# Tuning a nanobody against ribonuclease P protein component 4

The target is ribonuclease P protein component 4 from a Candidatus Methanomethylophilaceae archaeon: MSKRSSYKRKAEKVSKIAEERIGILTELAVVALRSGKKDRAARYVDISLRICRKTKVKMPKDFPFCKECLMPLIPGYNERVRVCREKVICTCDNCGNIKRIPYIREKRT

The starting nanobody, numbered sequentially along its chain, is: QVQLVESGGGLVQPGGSLRLSCAASGFTDNDYLVNWYRQVPGQGLEWVTSIYSSGFANYADSVKGRFTVSRDNPKSTVSLQMNSLKPEDTGVYYCMARDSDDYGDKHWGQGTQVTVSS

Here is the predicted structure of the unmutated complex.
């Protein structure tokens, strides 16, 4: 085993730092949104996305956001959600962007 | 694959308390957002609270200070403690999970009935 496998350890450390920073930024984005500071919320999401692009880290799966206006999305608060035939239709209340998601929730009949 | 099961609903008098549970299975990690909604008779679906994998929580104004959501990631469970219950809190409570940084797939439980009545 090489005592200098530092390249792999450095890449893992960069990814951990990026994930921590993105976690902080996405939480700040939600706080800003709930405080009515929409521009600040979008900026935090934008910074998070820039970190993702630079470090190849992905955005957290637990943080939905509008791809058009970068607003964090809280379904039922600032995102309208309705079911139409076989699709779930989500609308961002900030910019009006619409996303259609295939209906995959299983229900008993 | 992914399944969510709510439990803990019941009948309670005004001012009482209930604790709901949402048991999640089928997720490969803890990186998913859990939301609580309620469907009140005569009204549509209403968002109640969200909890992130970190434990950070966000509440609708109508329940802030009375409801507390918590999360046990090792057990894949989310709990909703409801205190100072009012008749207007009556409804079917659903948990919903999202596991994508986009809209992703939304996974819903079957719901649990909460009734607050004298």
């Amino acid at each position: 085993m090489s005592k200098r496998s530092s390249y792999k350890r450095k890449a893992e450390k960069v990814s951990k730092i990026a994930e921590e920073r993105i976690g902080i930024l996405t939480e700040l984005a939600v706080v800003a949104l709930r405080s009515g500071k929409k521009d600040r919320a979008a900026r935090y999401v934008d910074i998070s996305l820039r970190i993702c692009r630079k470090t190849k880290v992905k955005m957290p799966k637990d943080f939905p956001f509008c791809k058009e206006c970068l607003m964090p999305l809280i379904p039922g608060y600032n995102e309208r959600v309705r079911v139409c035939r076989e699709k779930v239709i989500c609308t961002c209340d900030n910019c009006g962007n619409i996303k259609r998601i295939p209906y995959i929730r299983e229900k008993r009949t | 694959q992914v399944q969510l099961v709510e439990s803990g609903g019941g009948l309670v008098q005004p001012g009482g308390s209930l604790r709901l549970s949402c048991a999640a299975s089928g997720f490969t990690d803890n990186d998913y957002l859990v939301n609580w909604y309620r469907q009140v008779p005569g009204q549509g679906l209403e968002w109640v609270t969200s909890i992130y994998s970190s434990g950070f929580a966000n509440y609708a104004d109508s329940v802030k200070g009375r409801f507390t959501v918590s999360r046990d990631n090792p057990k894949s469970t989310v709990s909703l403690q409801m205190n100072s219950l009012k008749p207007e809190d009556t409804g079917v409570y659903y948990c919903m999970a999202r596991d994508s940084d986009d809209y992703g797939d939304k996974h819903w439980g079957q719901g649990t009935q909460v009734t607050v009545s004298s």

The site includes a target helix bearing Glu27, Val30, Val31 and Arg34, loops around Lys61 and Pro75, and strands carrying Glu79 and Lys99. The binder's CDR2 meets the helix, CDR1 meets the Lys61 loop, and CDR3 extends to the strands.

All structures and outcomes here come from computer prediction, not laboratory measurement. Each candidate is built from and compared with the best design so far, called the parent sequence.

## 1. D101V and D102F

The D101V and D102F changes seem to hurt predicted binding badly. In the parent's CDR3, Asp101 lies against target Met59, while Asp102 touches target Lys67 and forms a salt bridge with target Lys99. Removing two acids near these lysines may be costly, but the candidate has no reliable pose, and the two effects cannot be separated.

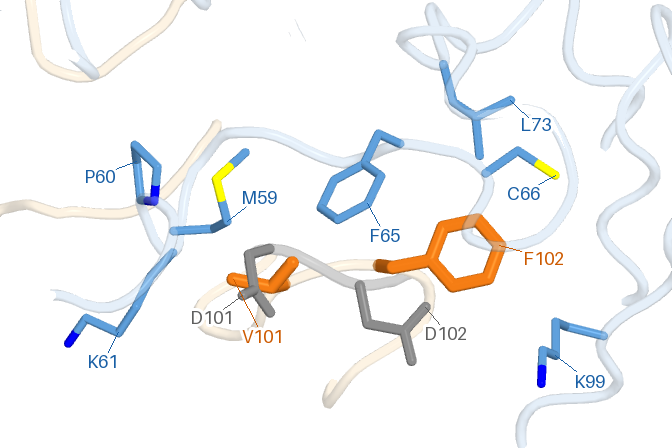
D101V and D102F near target Met59, Lys61 and Lys99, with old side chains gray, new ones orange and target residues blue. Each close-up shows one of several predicted models, with close polar atoms joined by dashes; the text counts only contacts that most of the models share.

## 2. S50T and F56P

Put simply, S50T and F56P make this binder stick much less tightly in the prediction. Both lie in CDR2, where Ser50 only grazes target Ile74 and Phe56 covers target Glu27, Val30 and Val31. Proline removes that aromatic cover and constrains the backbone, although either change could be responsible. No dependable complex emerges.

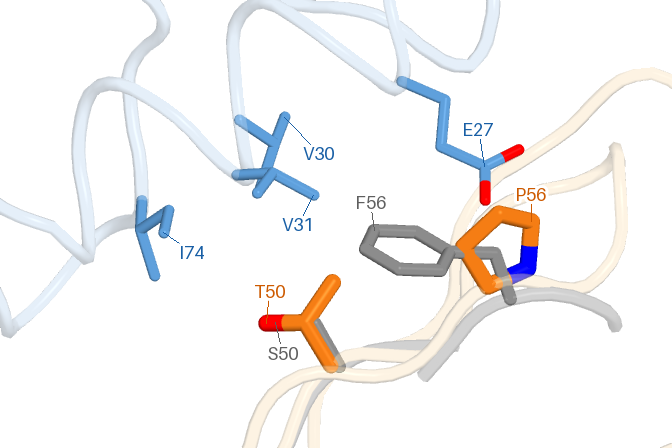
F56P and S50T, laid onto the parent's pose, with target Glu27, Val30, Val31 and Ile74.

## 3. L33Y and D101Y

Relative to the parent sequence, L33Y and D101Y make a far poorer predicted binder. Leu33 in CDR1 rests on target Asp62 and Pro64, and Asp101 on target Met59. Two bulky rings might crowd this target loop, but the pose is too uncertain to tell.

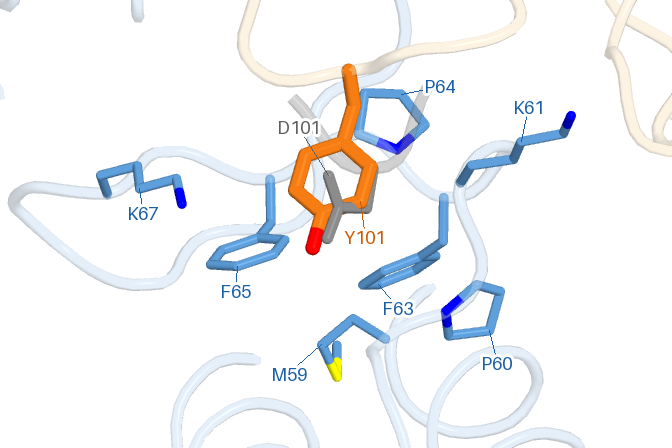
D101Y with target Met59, Lys61, Pro64 and Phe65.

## 4. D31P

In models of the complex, the D31P variant binds far less favorably than the parent sequence, and its placement is uncertain. Asp31 in CDR1 hydrogen bonds to the backbone of target Lys61 and Asp62. Proline removes a like charge near target Asp62, but the lost polar group and stiffer loop probably matter more.

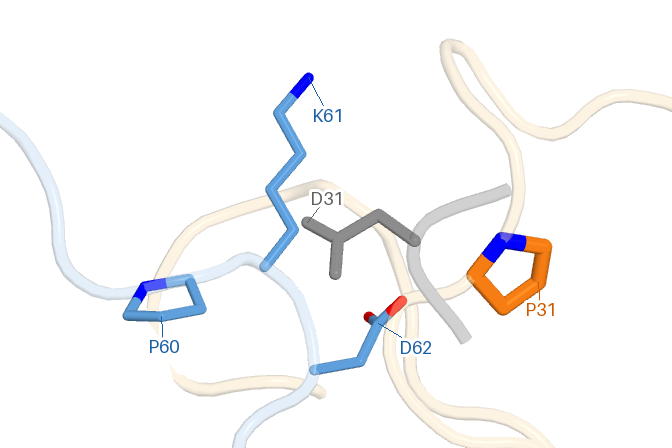
D31P beside target Pro60, Lys61 and Asp62.

## 5. Y59E and Y103F

Engineered into the parent sequence, Y59E and Y103F tighten predicted binding. In CDR2, Glu59 keeps the backbone hydrogen bond to target Arg34 and adds a complementary charge nearby. In CDR3, Phe103 still contacts target Glu79, Cys90 and Ile101, but gives up the tyrosine's hydrogen bond to Glu79 and its contacts with target Leu73 and Lys99. Binder Asp31 also loses its bonds to the target backbone.

These contacts do not explain the gain, and neither change can be credited alone. Both carry forward.

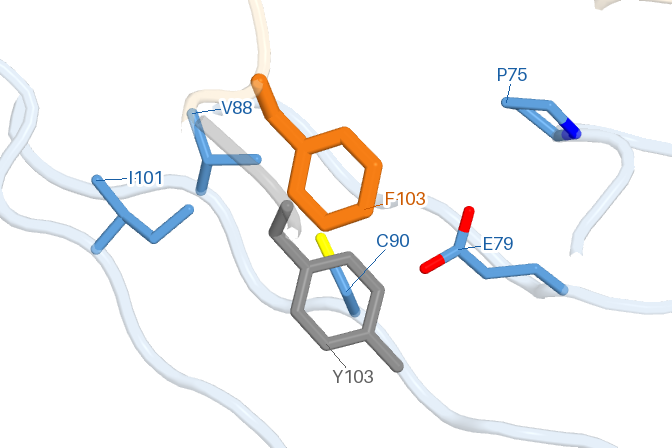
Y103F near target Glu79, Cys90 and Ile101, with the old binder laid onto the new pose.

## 6. S53I

Against the target, the S53I form is predicted to perform worse than the parent sequence. Ser53 in CDR2 bonds to target Asp62 through both backbone and hydroxyl, whereas isoleucine keeps only the backbone bond. A salt bridge from binder Asp102 to target Lys99 returns, but apparently cannot make up for the hydroxyl.

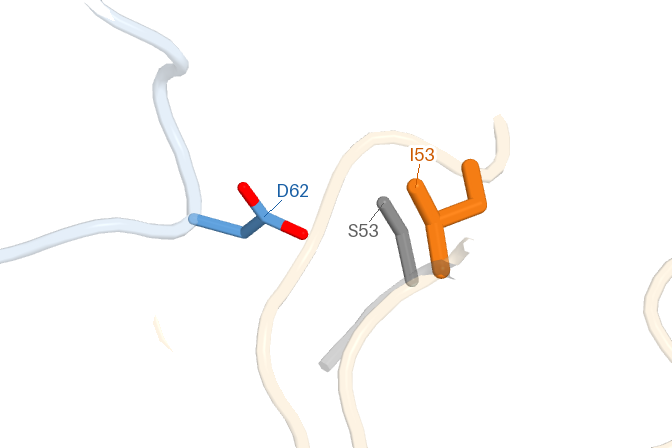
S53I beside target Asp62.

## 7. L33V

The L33V change seems to hurt modelled binding severely, leaving no trustworthy pose. Valine is hydrophobic like leucine, but shorter and branched next to the backbone. It may fail to reach target Asp62 and Pro64 as leucine does.

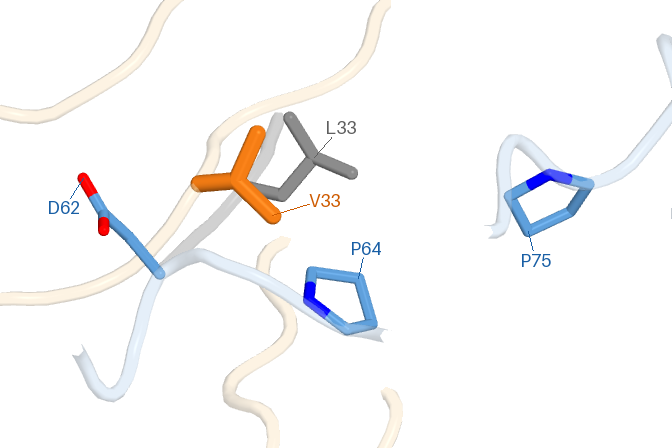
L33V with target Asp62, Pro64 and Pro75.

## 8. F56Y and R98L

Put simply, F56Y and R98L give a binder expected to stick much less tightly. The first adds a hydroxyl to the ring on the target helix. The second removes a CDR3 arginine that touches target Pro64 and pairs with target Glu79. With two changes and no reliable complex, the cause stays open.

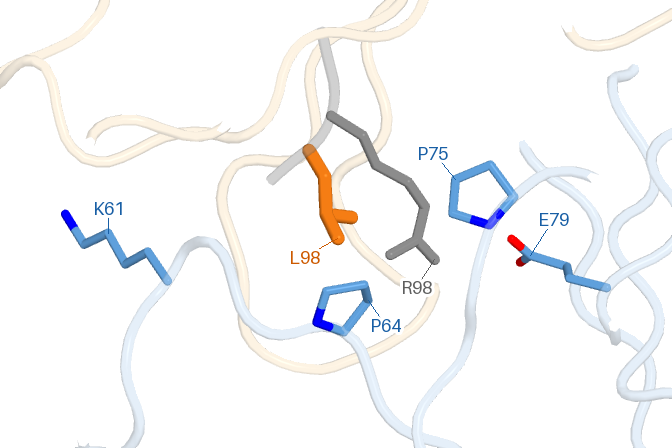
R98L with target Lys61, Pro64, Pro75 and Glu79.

## 9. R98I

Relative to the parent sequence, R98I makes a far better predicted binder. Isoleucine gives up the salt bridge with target Glu79 but contacts both target Pro64 and Pro75. Binder Asp31 regains its bonds to the target backbone, and binder Lys106 now touches target Pro75.

A compact hydrophobic side chain appears to suit the two proline rings better than arginine. The previous candidate's loss may therefore reflect F56Y or leucine's different shape. Ile98 joins the parent sequence.

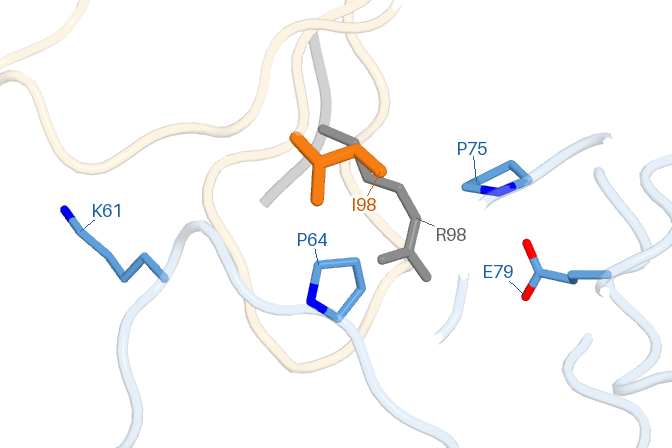
R98I with target Lys61, Pro64, Pro75 and Glu79.

## 10. E59A

In models of the complex, the E59A variant binds far less favorably than the parent sequence. The backbone bond to target Arg34 survives, while binder Asp31 loses its bond to the backbone of target Asp62. The local contacts do not explain so large a drop. Glutamate may contribute longer-range attraction to this basic target.

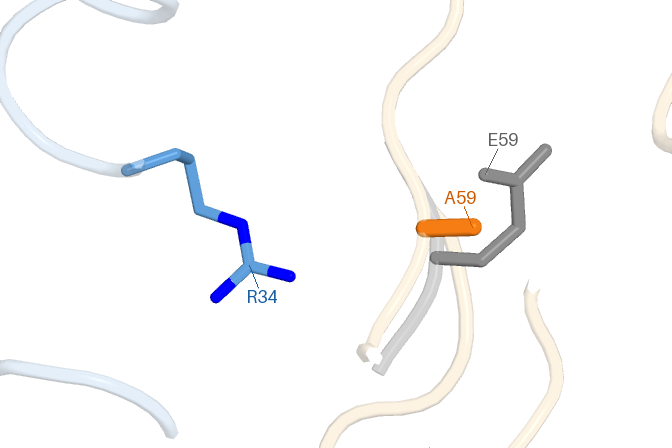
E59A beside target Arg34.

## 11. S53Y

Engineered into the parent sequence, S53Y greatly loosens predicted binding. The side-chain bond to target Asp62 disappears, as do both bonds from binder Asp31 to the target backbone. Binder Asn35, Tyr37 and Trp47 gain contacts around target Pro75 and Gly76, without rescuing the candidate. Tyrosine has a hydroxyl, but probably holds it too far out to replace serine's.

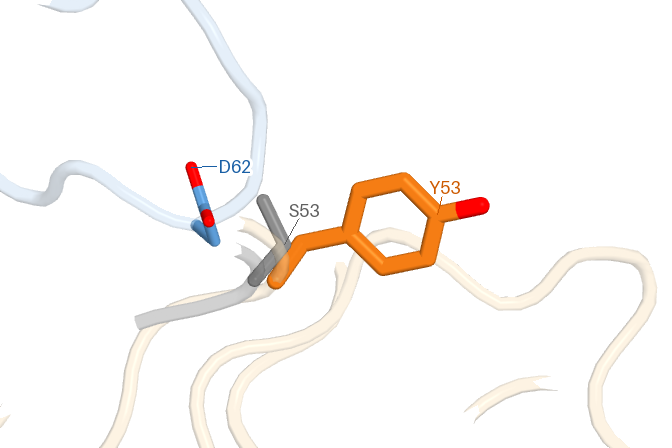
S53Y beside target Asp62.

## 12. S100D

Against the target, the S100D form is predicted to perform better than the parent sequence. This CDR3 position keeps its backbone-to-backbone hydrogen bond with target Lys61. Binder Asp31 gains contact with target Pro60, and binder Lys64 no longer sits close to the like charge of target Arg34. An acid plausibly suits the lysine-rich surroundings, although Asp100 forms no salt bridge. The change is kept.

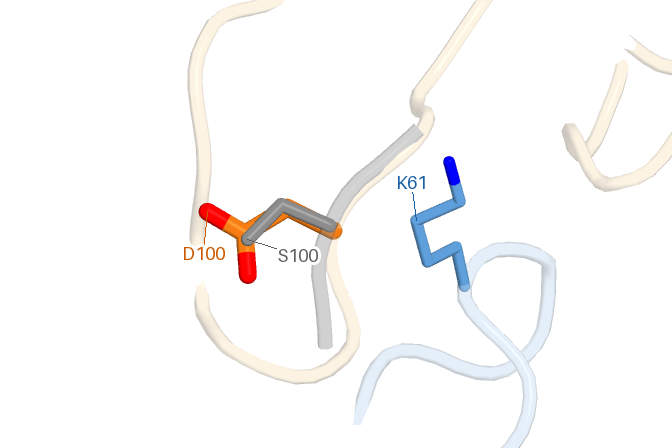
S100D beside target Lys61.

## 13. L33T

The L33T change seems to hurt predicted binding heavily, and the complex cannot be placed with confidence. Threonine has valine's short, branched shape and adds polarity. This again suggests that leucine's reach toward target Asp62 and Pro64 matters.

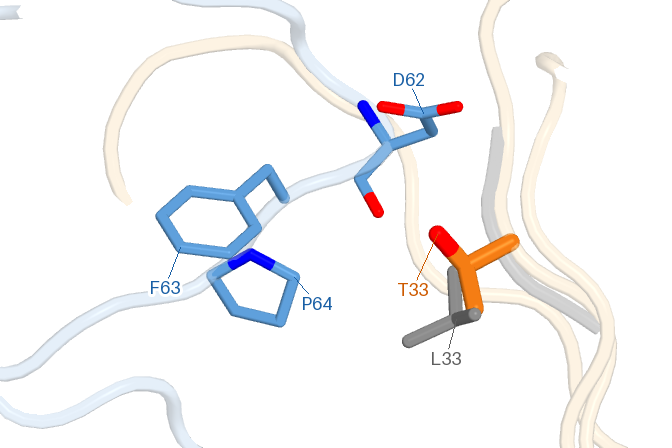
L33T, laid onto the parent's pose, with target Asp62, Phe63 and Pro64.

## 14. F56Y and G104Y

Put simply, F56Y and G104Y make this binder stick far less tightly in the model, with no dependable pose. Gly104 in CDR3 only brushes target Ile101, but glycine can allow loop shapes that tyrosine disfavors. The added hydroxyl at binder position 56, near target Val30 and Val31, is another possible cause.

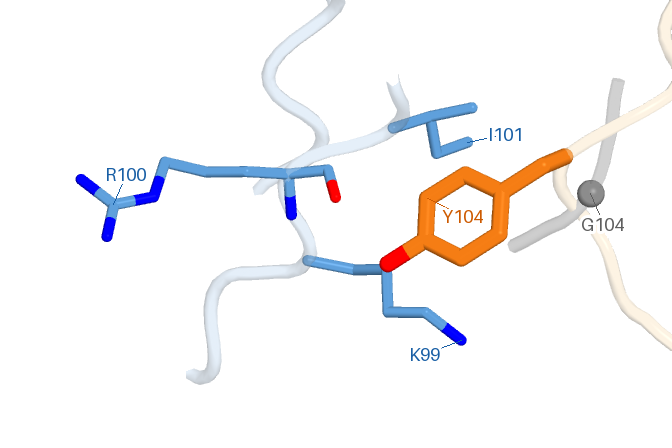
G104Y, laid onto the parent's pose, with target Lys99, Arg100 and Ile101.

## 15. F56Y and D101Y

Relative to the parent sequence, F56Y and D101Y make a much poorer predicted binder. By now binder Asp101 touches target Met59 and Phe65, bonds through its backbone to Phe65 and Lys67, and forms a salt bridge with that lysine. Tyrosine cannot supply the charge, and the helix contact is altered too. The resulting pose is too uncertain to interpret.

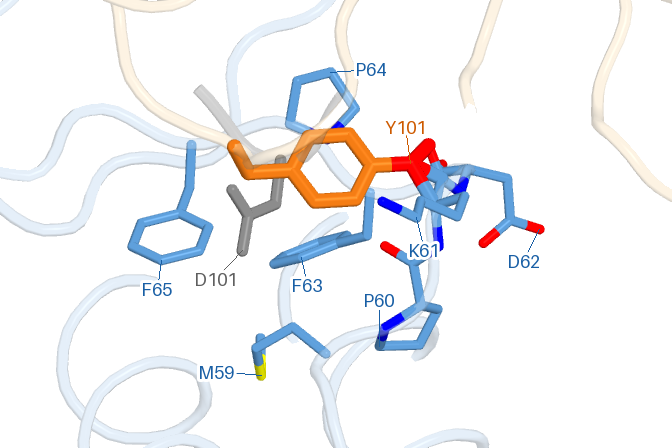
D101Y with target Met59, Lys61, Pro64 and Phe65.

## 16. L33R

In models of the complex, the L33R variant binds less favorably than the parent sequence. Arginine hydrogen bonds to the backbone of target Asp62 and Leu73 but loses target Pro64. Binder Tyr52 also leaves target Val30 and Phe63, and binder Asp101 leaves target Met59. Length may explain why arginine fares better than valine or threonine, yet its polar bonds apparently cannot replace leucine's hydrophobic fit.

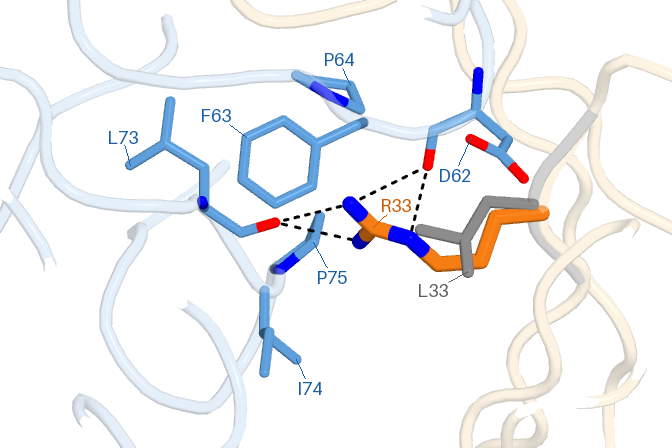
L33R with target Asp62, Pro64 and Leu73.

## 17. D101Y

Engineered into the parent sequence on its own, D101Y loosens predicted binding. The pose shifts, and Tyr101 trades the aspartate's contacts for target Pro64, Leu73, Glu79 and Lys99, with hydrogen bonds to Lys61, Glu79 and Lys99. Binder Asp102 takes over the salt bridge to target Lys67, but binder Asp31 loses its hold on target Pro60 and Lys61.

The new contacts seem not to repay that disruption. Because candidate 15 falls further from the same parent, F56Y probably carries its own penalty.

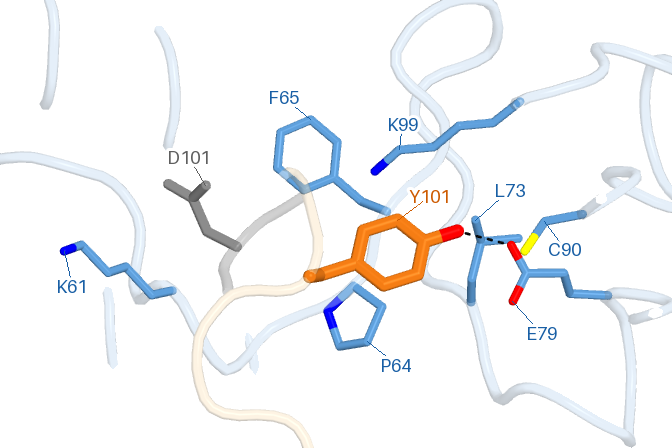
D101Y near target Pro64, Leu73, Glu79 and Lys99, with the old binder laid onto the new pose.

## 18. S53T

Against the target, the S53T form is predicted to perform on a par with the parent sequence. Threonine preserves both hydrogen bonds to target Asp62, although binder Tyr52 loses contact with target Phe63. Together with the isoleucine and tyrosine results, this suggests a need for a hydroxyl close to the backbone. The parent retains serine.

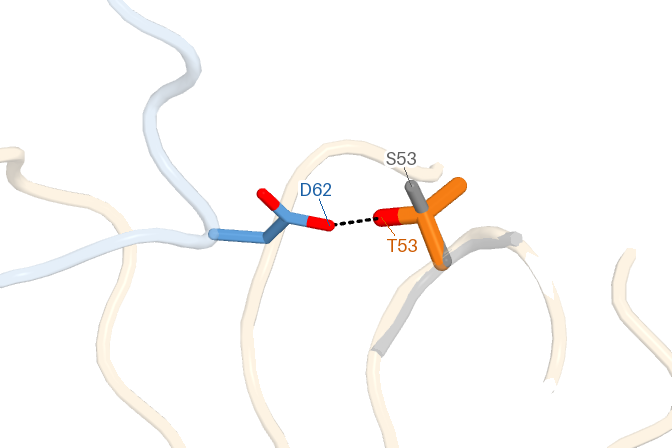
S53T beside target Asp62.

## 19. D100Y

The D100Y change seems to hurt predicted binding greatly. Tyrosine keeps the backbone bond to target Lys61 and adds contact with target Pro64. However, binder Asp31 loses target Pro60 and both bonds to the target backbone. Serine and aspartate each fare better here, so bulk, as well as lost charge, is a likely cause.

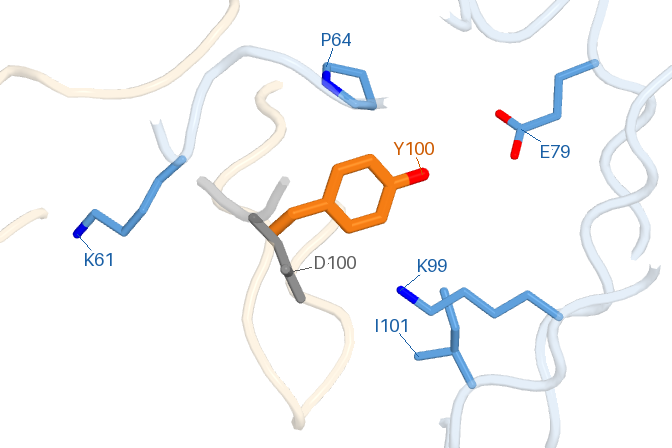
D100Y with target Lys61, Pro64 and Glu79.

## What this target wants from a binder

The best design is candidate 12, which combines Y59E, R98I, S100D and Y103F. It has a confidently modelled interface and is predicted to bind far better than the start.

Its sequence is: QVQLVESGGGLVQPGGSLRLSCAASGFTDNDYLVNWYRQVPGQGLEWVTSIYSSGFANEADSVKGRFTVSRDNPKSTVSLQMNSLKPEDTGVYYCMAIDDDDFGDKHWGQGTQVTVSS

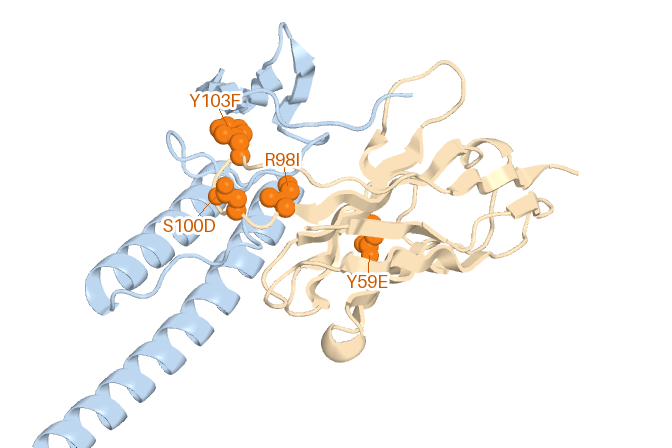
The final complex, with the target pale blue, the binder pale orange and side chains that differ from the start as orange spheres.

The predictions favor a close polar fit to the target's Lys61 loop. The binder supplies Asp31, serine or threonine at position 53, and aspartates at 100 and 101. Binder Asp29 and Asp102 add salt bridges to target Lys61 and Lys99, and glutamate is preferred to alanine at binder position 59, near target Arg34.

The predictions also favor hydrophobic side chains of the appropriate shape, with binder Leu33 on target Pro64 and binder Ile98 against target Pro64 and Pro75. Binder Phe56 covers the helix and Phe103 the strands, although neither position is changed alone. Framework Tyr37 and Trp47, left untested, hold the target's Pro75 loop.

Changes to avoid in the binder are proline at 31, short or charged replacements at 33, isoleucine at 53, and tyrosine at 53, 100, 101 and probably 56. Extra contacts tend not to pay when they come at the expense of binder Asp31's bonds to the target backbone.